Designing a nanobody against a bacterial globin domain

The binder covers a mostly helical surface of a bacterial globin domain-containing protein, where a hydrophobic patch of methionine, phenylalanine, leucine and isoleucine lies among polar and charged side chains. Every structure and every change in binding described here is computed rather than measured.

Target sequence: MRPEQIELVRKTFAKIQPVSYKAAEMFYRHLFETDPSLRQLFKRDIKKQGRMLMQMIDFAVKGLDDPEIILPAIQALGKRHVGYGVKEEHYETVGNALLWTLEQGLGDAFTLEVKEAWSEAYKLLAGVMIEAASGSKCT

Starting nanobody: EVQLVESGGGLVQPGRSLTLSCAASGFIYGILMAGWYRQAPGKQRELVAAIFREFTVYADSVKGRFTISRDNAKNSIYLQMNSLRPEDTALYYCAAMGEGERRTYWGQGTQVTVSS

This is the structural model for those sequences.
């Protein structure tokens, strides 16, 4: 990612953080409307899962400034998701739901440049969002 | 000035336990995230464990044996290392990023040696 893209992601995420609970709710609602089969990957209390999701996104966004601290953690989370049966098509569906949620929350601030920056960031962050939703146990 | 000071390293036999401590100072708004990293001779530095609010991450090689924790009142980060193995031998670094900060701060490291 280019430095200007990292800054766009940080700035726009800061606008979402004050309403992070609502953003997480919108994300899960849209995700499950788009693909109901993804419910099998999510088992925890939705309210708690929403907090964990927002914390994991915040962790990932903060780590974009210094990838050395976060990159090994992202890789470890990605490996766990393969073990849980998460497929590449799931990453695309989750990414589209994230971009949709950001569009709703940012409105006019969700420019083409912002969308592009988040798309690039998502390729690095996909495992983090799915890990928050999966928890430590599978059903 | 931000400072991270690790302690608790040493020479131990396989199967034993150690607790590493990281005393943090100089974070005006508190610690946003923290972690333990290790570097064995001739290898790249690798994540051992990280903690961010309620979120924790562990390297596969230490999962189930090591536990990261923090004490906000003492501004300290801990790594409980149980069932130590020779492959855990490394220089262990504490790292942290403060609230409102854009950079990661690193400690000097504490040596852990697991040998018979």
């Amino acid at each position: 990612m280019r430095p200007e893209q990292i800054e766009l992601v940080r700035k726009t995420f800061a606008k979402i953080q004050p309403v992070s609970y609502k953003a997480a709710e919108m994300f899960y609602r849209h995700l499950f409307e788009t693909d109901p089969s993804l419910r099998q990957l999510f088992k925890r209390d939705i309210k708690k899962q929403g907090r964990m999701l927002m914390q994991m996104i915040d962790f990932a966004v903060k780590g974009l400034d210094d990838p050395e601290i976060i990159l090994p953690a992202i890789q470890a989370l990605g490996k766990r998701h393969v073990g849980y049966g998460v497929k590449e098509e799931h990453y695309e569906t989750v990414g589209n739901a994230l971009l949709w949620t950001l569009e709703q929350g940012l409105g006019d601030a969700f420019t083409l440049e912002v969308k592009e920056a988040w798309s690039e960031a998502y390729k690095l962050l996909a495992g983090v969002m799915i890990e928050a939703a999966s928890g430590s146990k599978c059903t | 000035e931000v400072q991270l000071v690790e302690s608790g390293g040493g020479l131990v036999q396989p199967g034993r336990s150690l607790t590493l401590s990281c005393a943090a100072s100089g974070f005006i708004y508190g610690i946003l995230m923290a972690g333990w990293y290790r570097q064995a001779p001739g290898k790249q530095r690798e994540l051992v464990a990280a903690i961010f609010r309620e979120f924790t991450v562990y390297a596969d090689s230490v999962k189930g044996r090591f536990t990261i924790s923090r004490d906000n009142a003492k501004n300290s980060i801990y790594l409980q290392m149980n069932s130590l193995r020779p492959e855990d031998t490394a220089l262990y670094y504490c790292a942290a990023m403060g609230e409102g900060e854009r950079r990661t701060y690193w400690g000097q490291g504490t040596q852990v040696t697991v040998s018979s």

Residues are numbered sequentially along each chain, not by an antibody scheme. Each variant is compared with the parent sequence, meaning the best design up to that point.

1. Q: Should the R102N variant be considered a downgrade from the parent sequence? A: Yes, a predicted downgrade. In the binder's CDR3, Arg102 forms a salt bridge with target Glu7 and rests against target Arg10, despite their like charges. Asparagine is shorter and neutral, and the variant has no reliable bound pose, so the salt bridge may matter in this parent sequence.

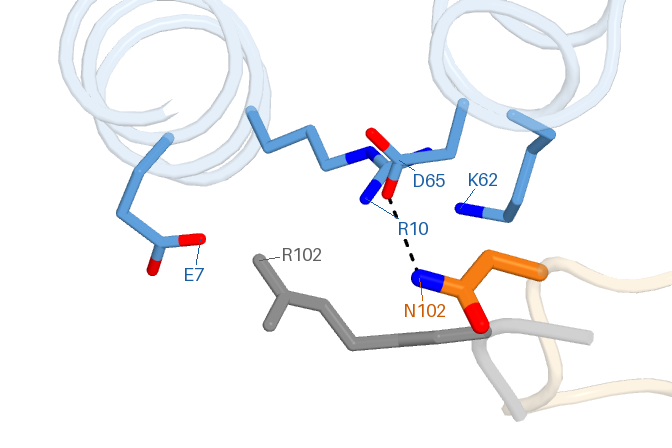
R102N near target Glu7, Arg10 and Asp65, with the old side chain gray, the new one orange and target residues blue. These views use one predicted model apiece and draw its polar contacts as dashes; some don't hold up in repeat predictions, and the text doesn't count them.

2. Q: Does F55L push the binder's affinity up or down? A: Neither direction, the prediction suggests. Phe55 in CDR2 lies against target Met52, Met56, Phe59 and Leu77. The smaller leucine keeps only Met52 and Phe59, while binder Glu54 gains a hydrogen bond to target Gln55, perhaps offsetting the lost packing. Phe55 stays.

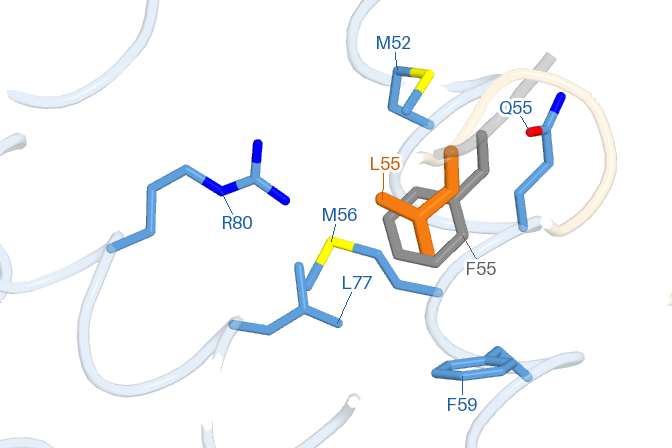
F55L among target Met52, Met56, Phe59 and Leu77.

3. Q: Is the L32K variant a stronger binder than the parent sequence? A: No, it is predicted to be weaker. Leu32 in CDR1 leans on target Lys62. The variant cannot be placed with confidence, plausibly because it swaps a nonpolar contact for a positive charge beside another.

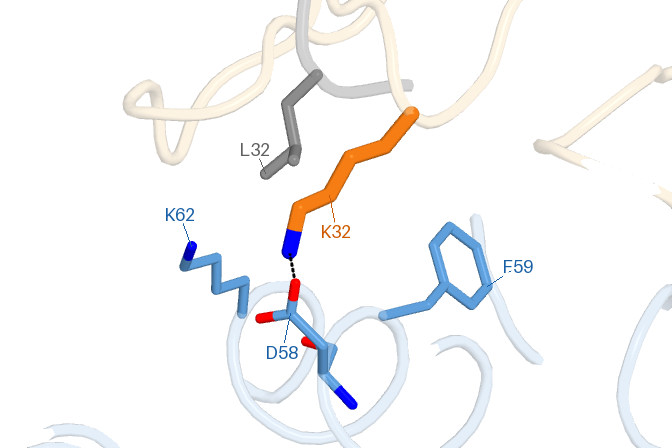
L32K beside target Asp58, Phe59 and Lys62.

4. Q: Do V57W and R102N together weaken binding? A: Yes, as modelled, they do. Val57 in CDR2 fits against target Ala73 and Leu77, where tryptophan may be too bulky, and CDR3 loses the charge that pairs with target Glu7. No dependable pose emerges, and since R102N alone is also unfavorable, the tryptophan's own effect is unknown.

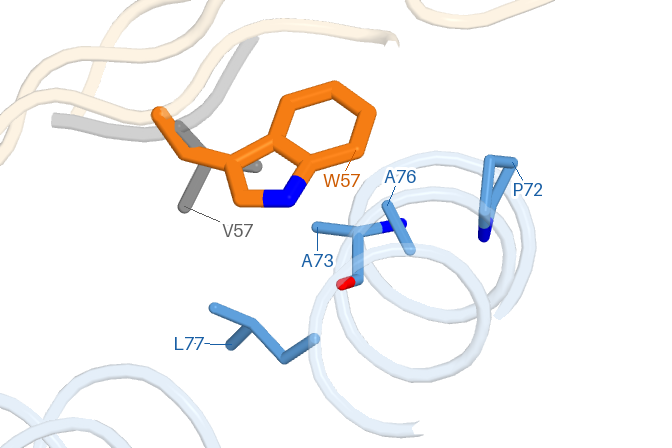
V57W, laid onto the parent's pose, near target Pro72, Ala73, Ala76 and Leu77.

5. Q: Does E54A give better affinity than the parent sequence has? A: No, poorer predicted affinity. Glu54 in CDR2 touches target Gln55 and shares a backbone hydrogen bond with it. Alanine could in principle keep such a bond, which suggests that the side chain contributes, but the variant's placement is too uncertain to show how.

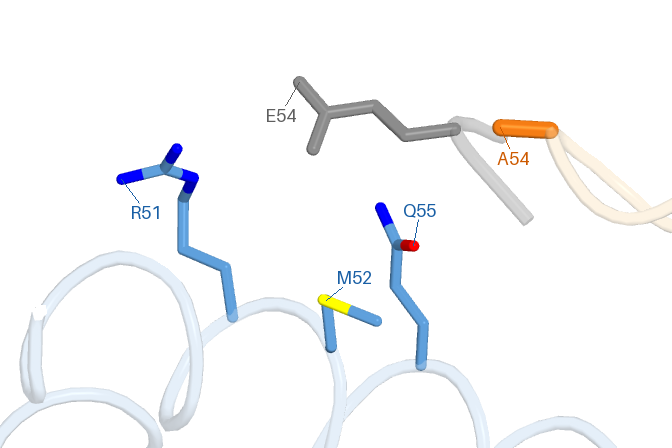
E54A near target Arg51, Met52 and Gln55.

6. Q: If T104V were adopted, would it be worth keeping? A: No, computed binding declines with it. Thr104 in CDR3 hydrogen-bonds to target Asp66 and contacts Ile69. Valine is similar in size but has no hydroxyl, so the missing bond is a likely reason that no convincing complex forms.

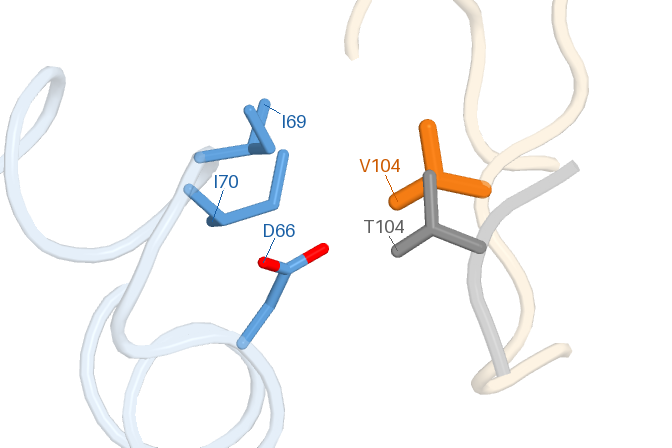
T104V beside target Asp66, Ile69 and Ile70.

7. Q: Does R102Y count as a downgrade from the parent sequence? A: Yes, a downgrade in the prediction. Tyrosine offers this CDR3 position bulk and a hydroxyl, but cannot reproduce arginine's salt bridge to target Glu7. As with asparagine, the pose is uncertain, and this parent sequence may rely on the charge.

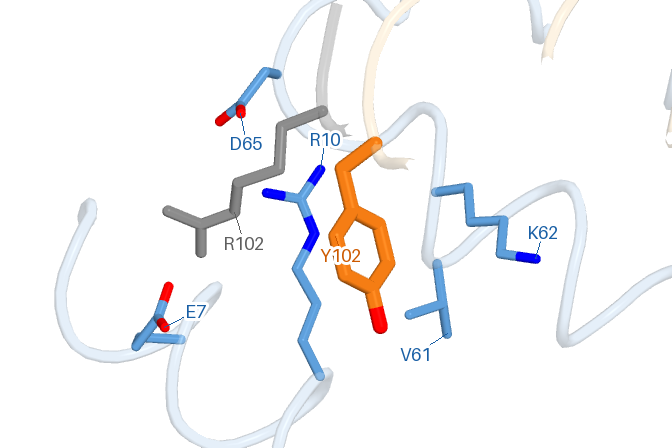
R102Y near target Glu7, Arg10, Lys62 and Asp65.

8. Q: Which way does A95E move affinity, up or down? A: Down, according to the model. Ala95 in CDR3 only grazes target Ile69. The variant has no trustworthy pose, but a longer, charged side chain would probably be awkward so near that hydrophobic residue.

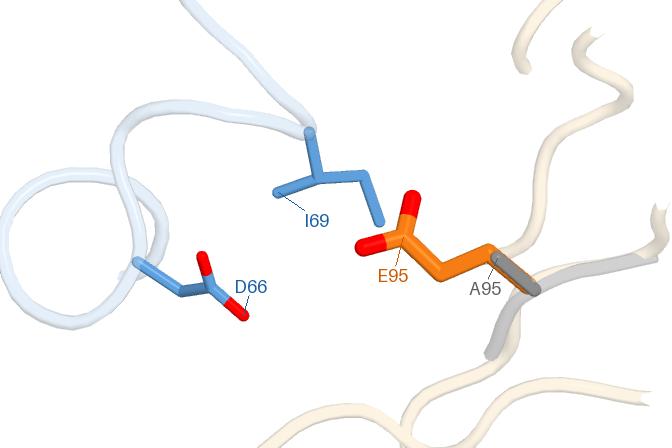
A95E, laid onto the parent's pose, near target Asp66 and Ile69.

9. Q: Does the F52V variant bind more strongly than the parent sequence? A: No, it is expected to bind more weakly. The ring of Phe52 in CDR2 spans target Gln55, Asp58 and Phe59. Short, branched valine probably cannot cover that stretch, and no clear binding mode remains.

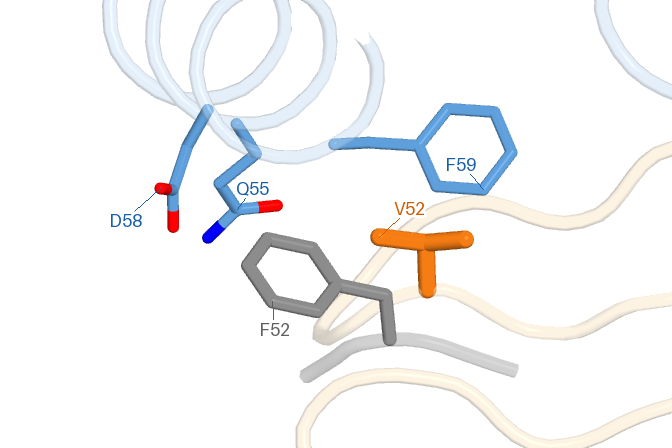
F52V facing target Gln55, Asp58 and Phe59.

10. Q: Does combining E54D with F55Y weaken binding? A: Yes, it is predicted to. In CDR2, aspartate shortens the side chain lying against target Gln55, while tyrosine brings a hydroxyl to the ring that meets target Met52, Met56, Phe59 and Leu77. Either could be responsible, and there is no reliable pose to consult.

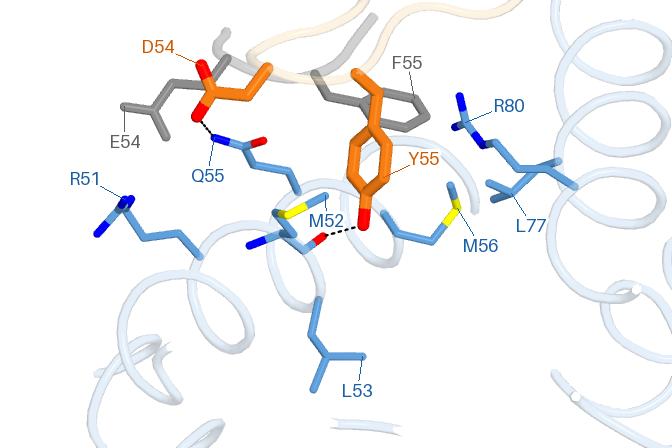
E54D and F55Y near target Arg51, Met52, Gln55, Met56 and Leu77.

11. Q: Does T104H give better affinity than the parent sequence has? A: Yes, far better predicted affinity. Threonine in this CDR3 position bonds to target Asp66 and touches Ile69. Histidine keeps those contacts, adds a backbone hydrogen bond to Asp66 and a hydrogen bond to target Glu68, and packs against both. Its larger, polar ring appears to suit this acidic loop. Elsewhere, binder Glu54 gains contact with target Arg51 and a hydrogen bond to Gln55, and binder Met97 reaches target Asp66, although binder Arg45 loses its salt bridge to Glu68. T104H is carried forward.

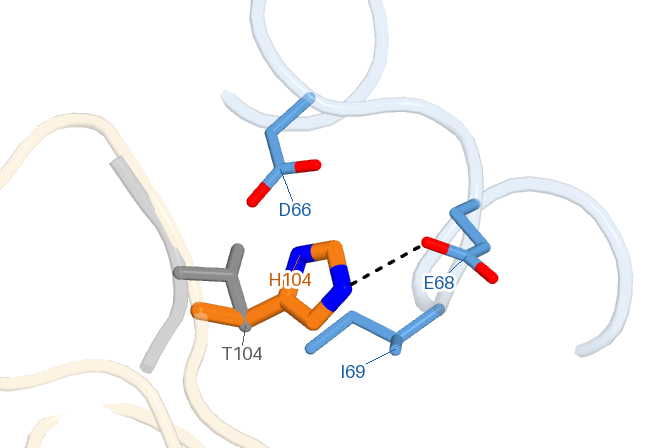
T104H beside target Asp66, Glu68 and Ile69.

12. Q: Would R53S with R102Y be worth keeping? A: No, modelled binding declines sharply. In the current parent sequence, Arg53 in CDR2 touches target Gln55 and forms a salt bridge with Asp58, while binder Arg102 pairs with target Glu7 and Asp65. Removing both charges may be why the variant finds no definite pose, though their shares cannot be separated.

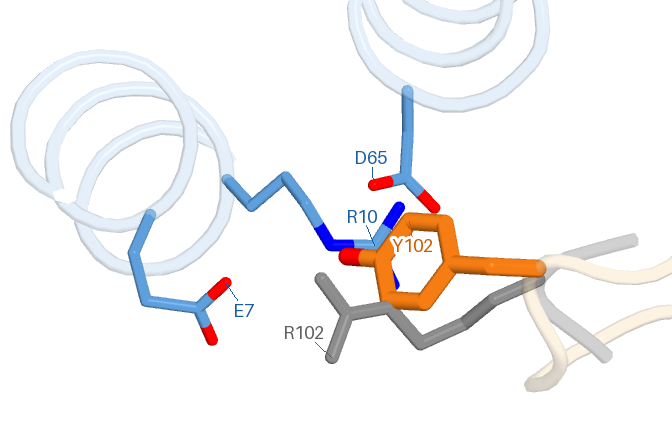
R102Y, laid onto the parent's pose, near target Glu7, Arg10 and Asp65.

13. Q: Should F52H be regarded as a downgrade? A: No, a predicted upgrade. Histidine preserves this CDR2 position's packing against target Gln55, Asp58 and Phe59 and adds a hydrogen bond to Asp58. A flat ring with a donor seems to match this partly polar spot. Binder Arg45 regains its salt bridge to target Glu68, binder Ala50 meets target Phe59, and binder Glu54 shifts its packing from target Gln55 to Met52. Meanwhile, binder Met33 leaves target Ile69, and binder Arg53 loses its salt bridge to Asp58. F52H joins T104H in the parent sequence.

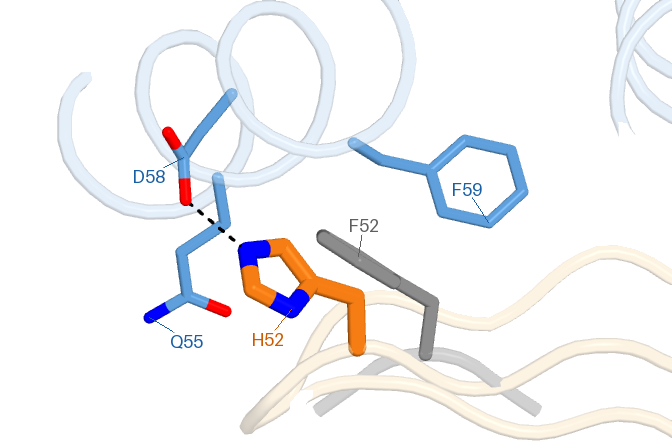
F52H facing target Gln55, Asp58 and Phe59.

14. Q: Do H52K and F55M push affinity up or down? A: Far down, in the prediction. His52 bonds to target Asp58, and binder Phe55 rests on target Gln55, Met56, Phe59 and Leu77. With flexible chains replacing both CDR2 rings, the binder cannot be positioned reliably. Lost shape complementarity is a possible cause, but neither replacement is tested alone.

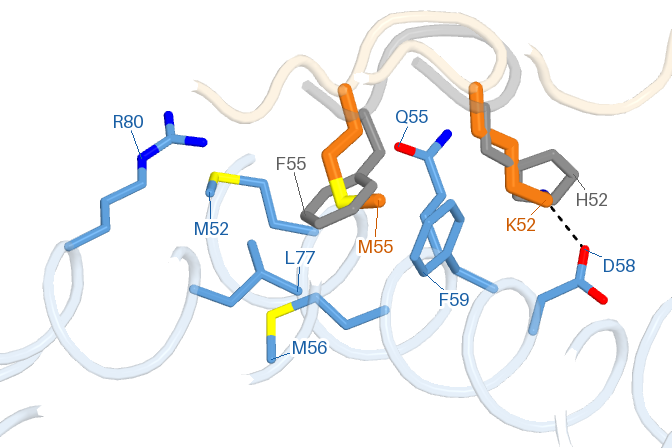
H52K and F55M near target Gln55, Met56, Asp58 and Phe59.

15. Q: Is the variant with F55W and R102N a stronger binder than the parent sequence? A: Yes, it is predicted to be stronger. Trp55 in CDR2 keeps the backbone hydrogen bond to target Gln55 and the contacts with Met56 and Phe59, and packs against Met52 instead of Gln55 and Leu77. Asn102 in CDR3 gives up the salt bridges to target Glu7 and Asp65 and only brushes Arg10, no longer placing a like charge beside it. Binder Tyr37 gains contact with target Pro72, while binder Val57 leaves Ala73, Glu54 loses a hydrogen bond to Gln55, and His104 loses its backbone bond to Asp66. The broader ring, reduced repulsion or both may help. R102N is unfavorable in the starting design, so its effect here may be different or simply outweighed. Both replacements are kept.

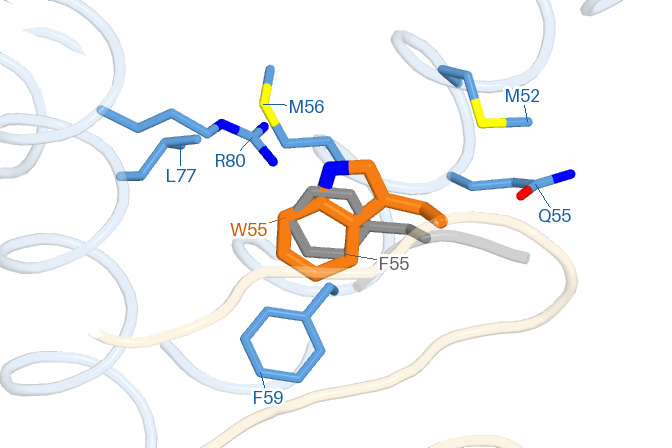
F55W among target Met52, Gln55, Met56, Phe59 and Leu77.

The best design overall carries F52H, F55W, R102N and T104H. It is predicted to bind far better than the starting nanobody, with a confidently modelled interface.

Final sequence: EVQLVESGGGLVQPGRSLTLSCAASGFIYGILMAGWYRQAPGKQRELVAAIHREWTVYADSVKGRFTISRDNAKNSIYLQMNSLRPEDTALYYCAAMGEGENRHYWGQGTQVTVSS

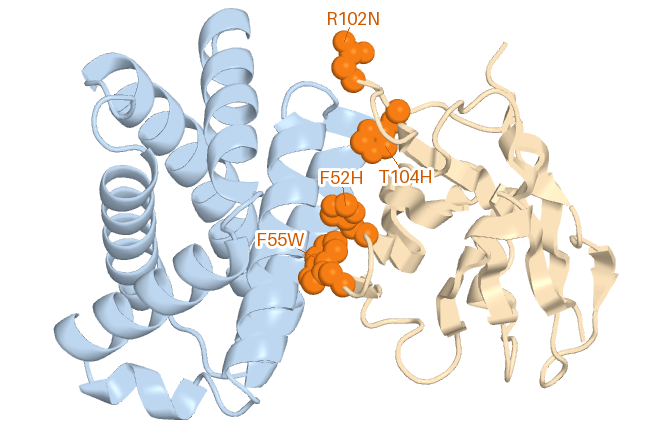
The final complex, with the target pale blue, the binder pale orange and the side chains that differ from the start as orange spheres.

The predictions favor a binder whose CDR2 sets rings against the target helix running through Met52 and Phe59. Binder position 52 does best with histidine, which both packs and bonds to target Asp58. Position 55 suits a hydrophobic side chain: leucine and phenylalanine are about equal, and tryptophan succeeds alongside R102N. In CDR3, histidine at 104 gives the largest predicted gain, near target Asp66, Glu68 and Ile69, although its main contact in the final model is Ile69. Framework residues Tyr37, Arg45, Leu47 and Trp106 add contacts from target Glu68 to Ala73.

The predictions also favor keeping binder Leu32, Glu54 and Ala95. They argue against lysine beside target Lys62, glutamate at position 95 near target Ile69, and valine at 52 or 104. Arg102 depends on context: replacing it is unfavorable in every variant except the one that also carries His52, Trp55 and His104.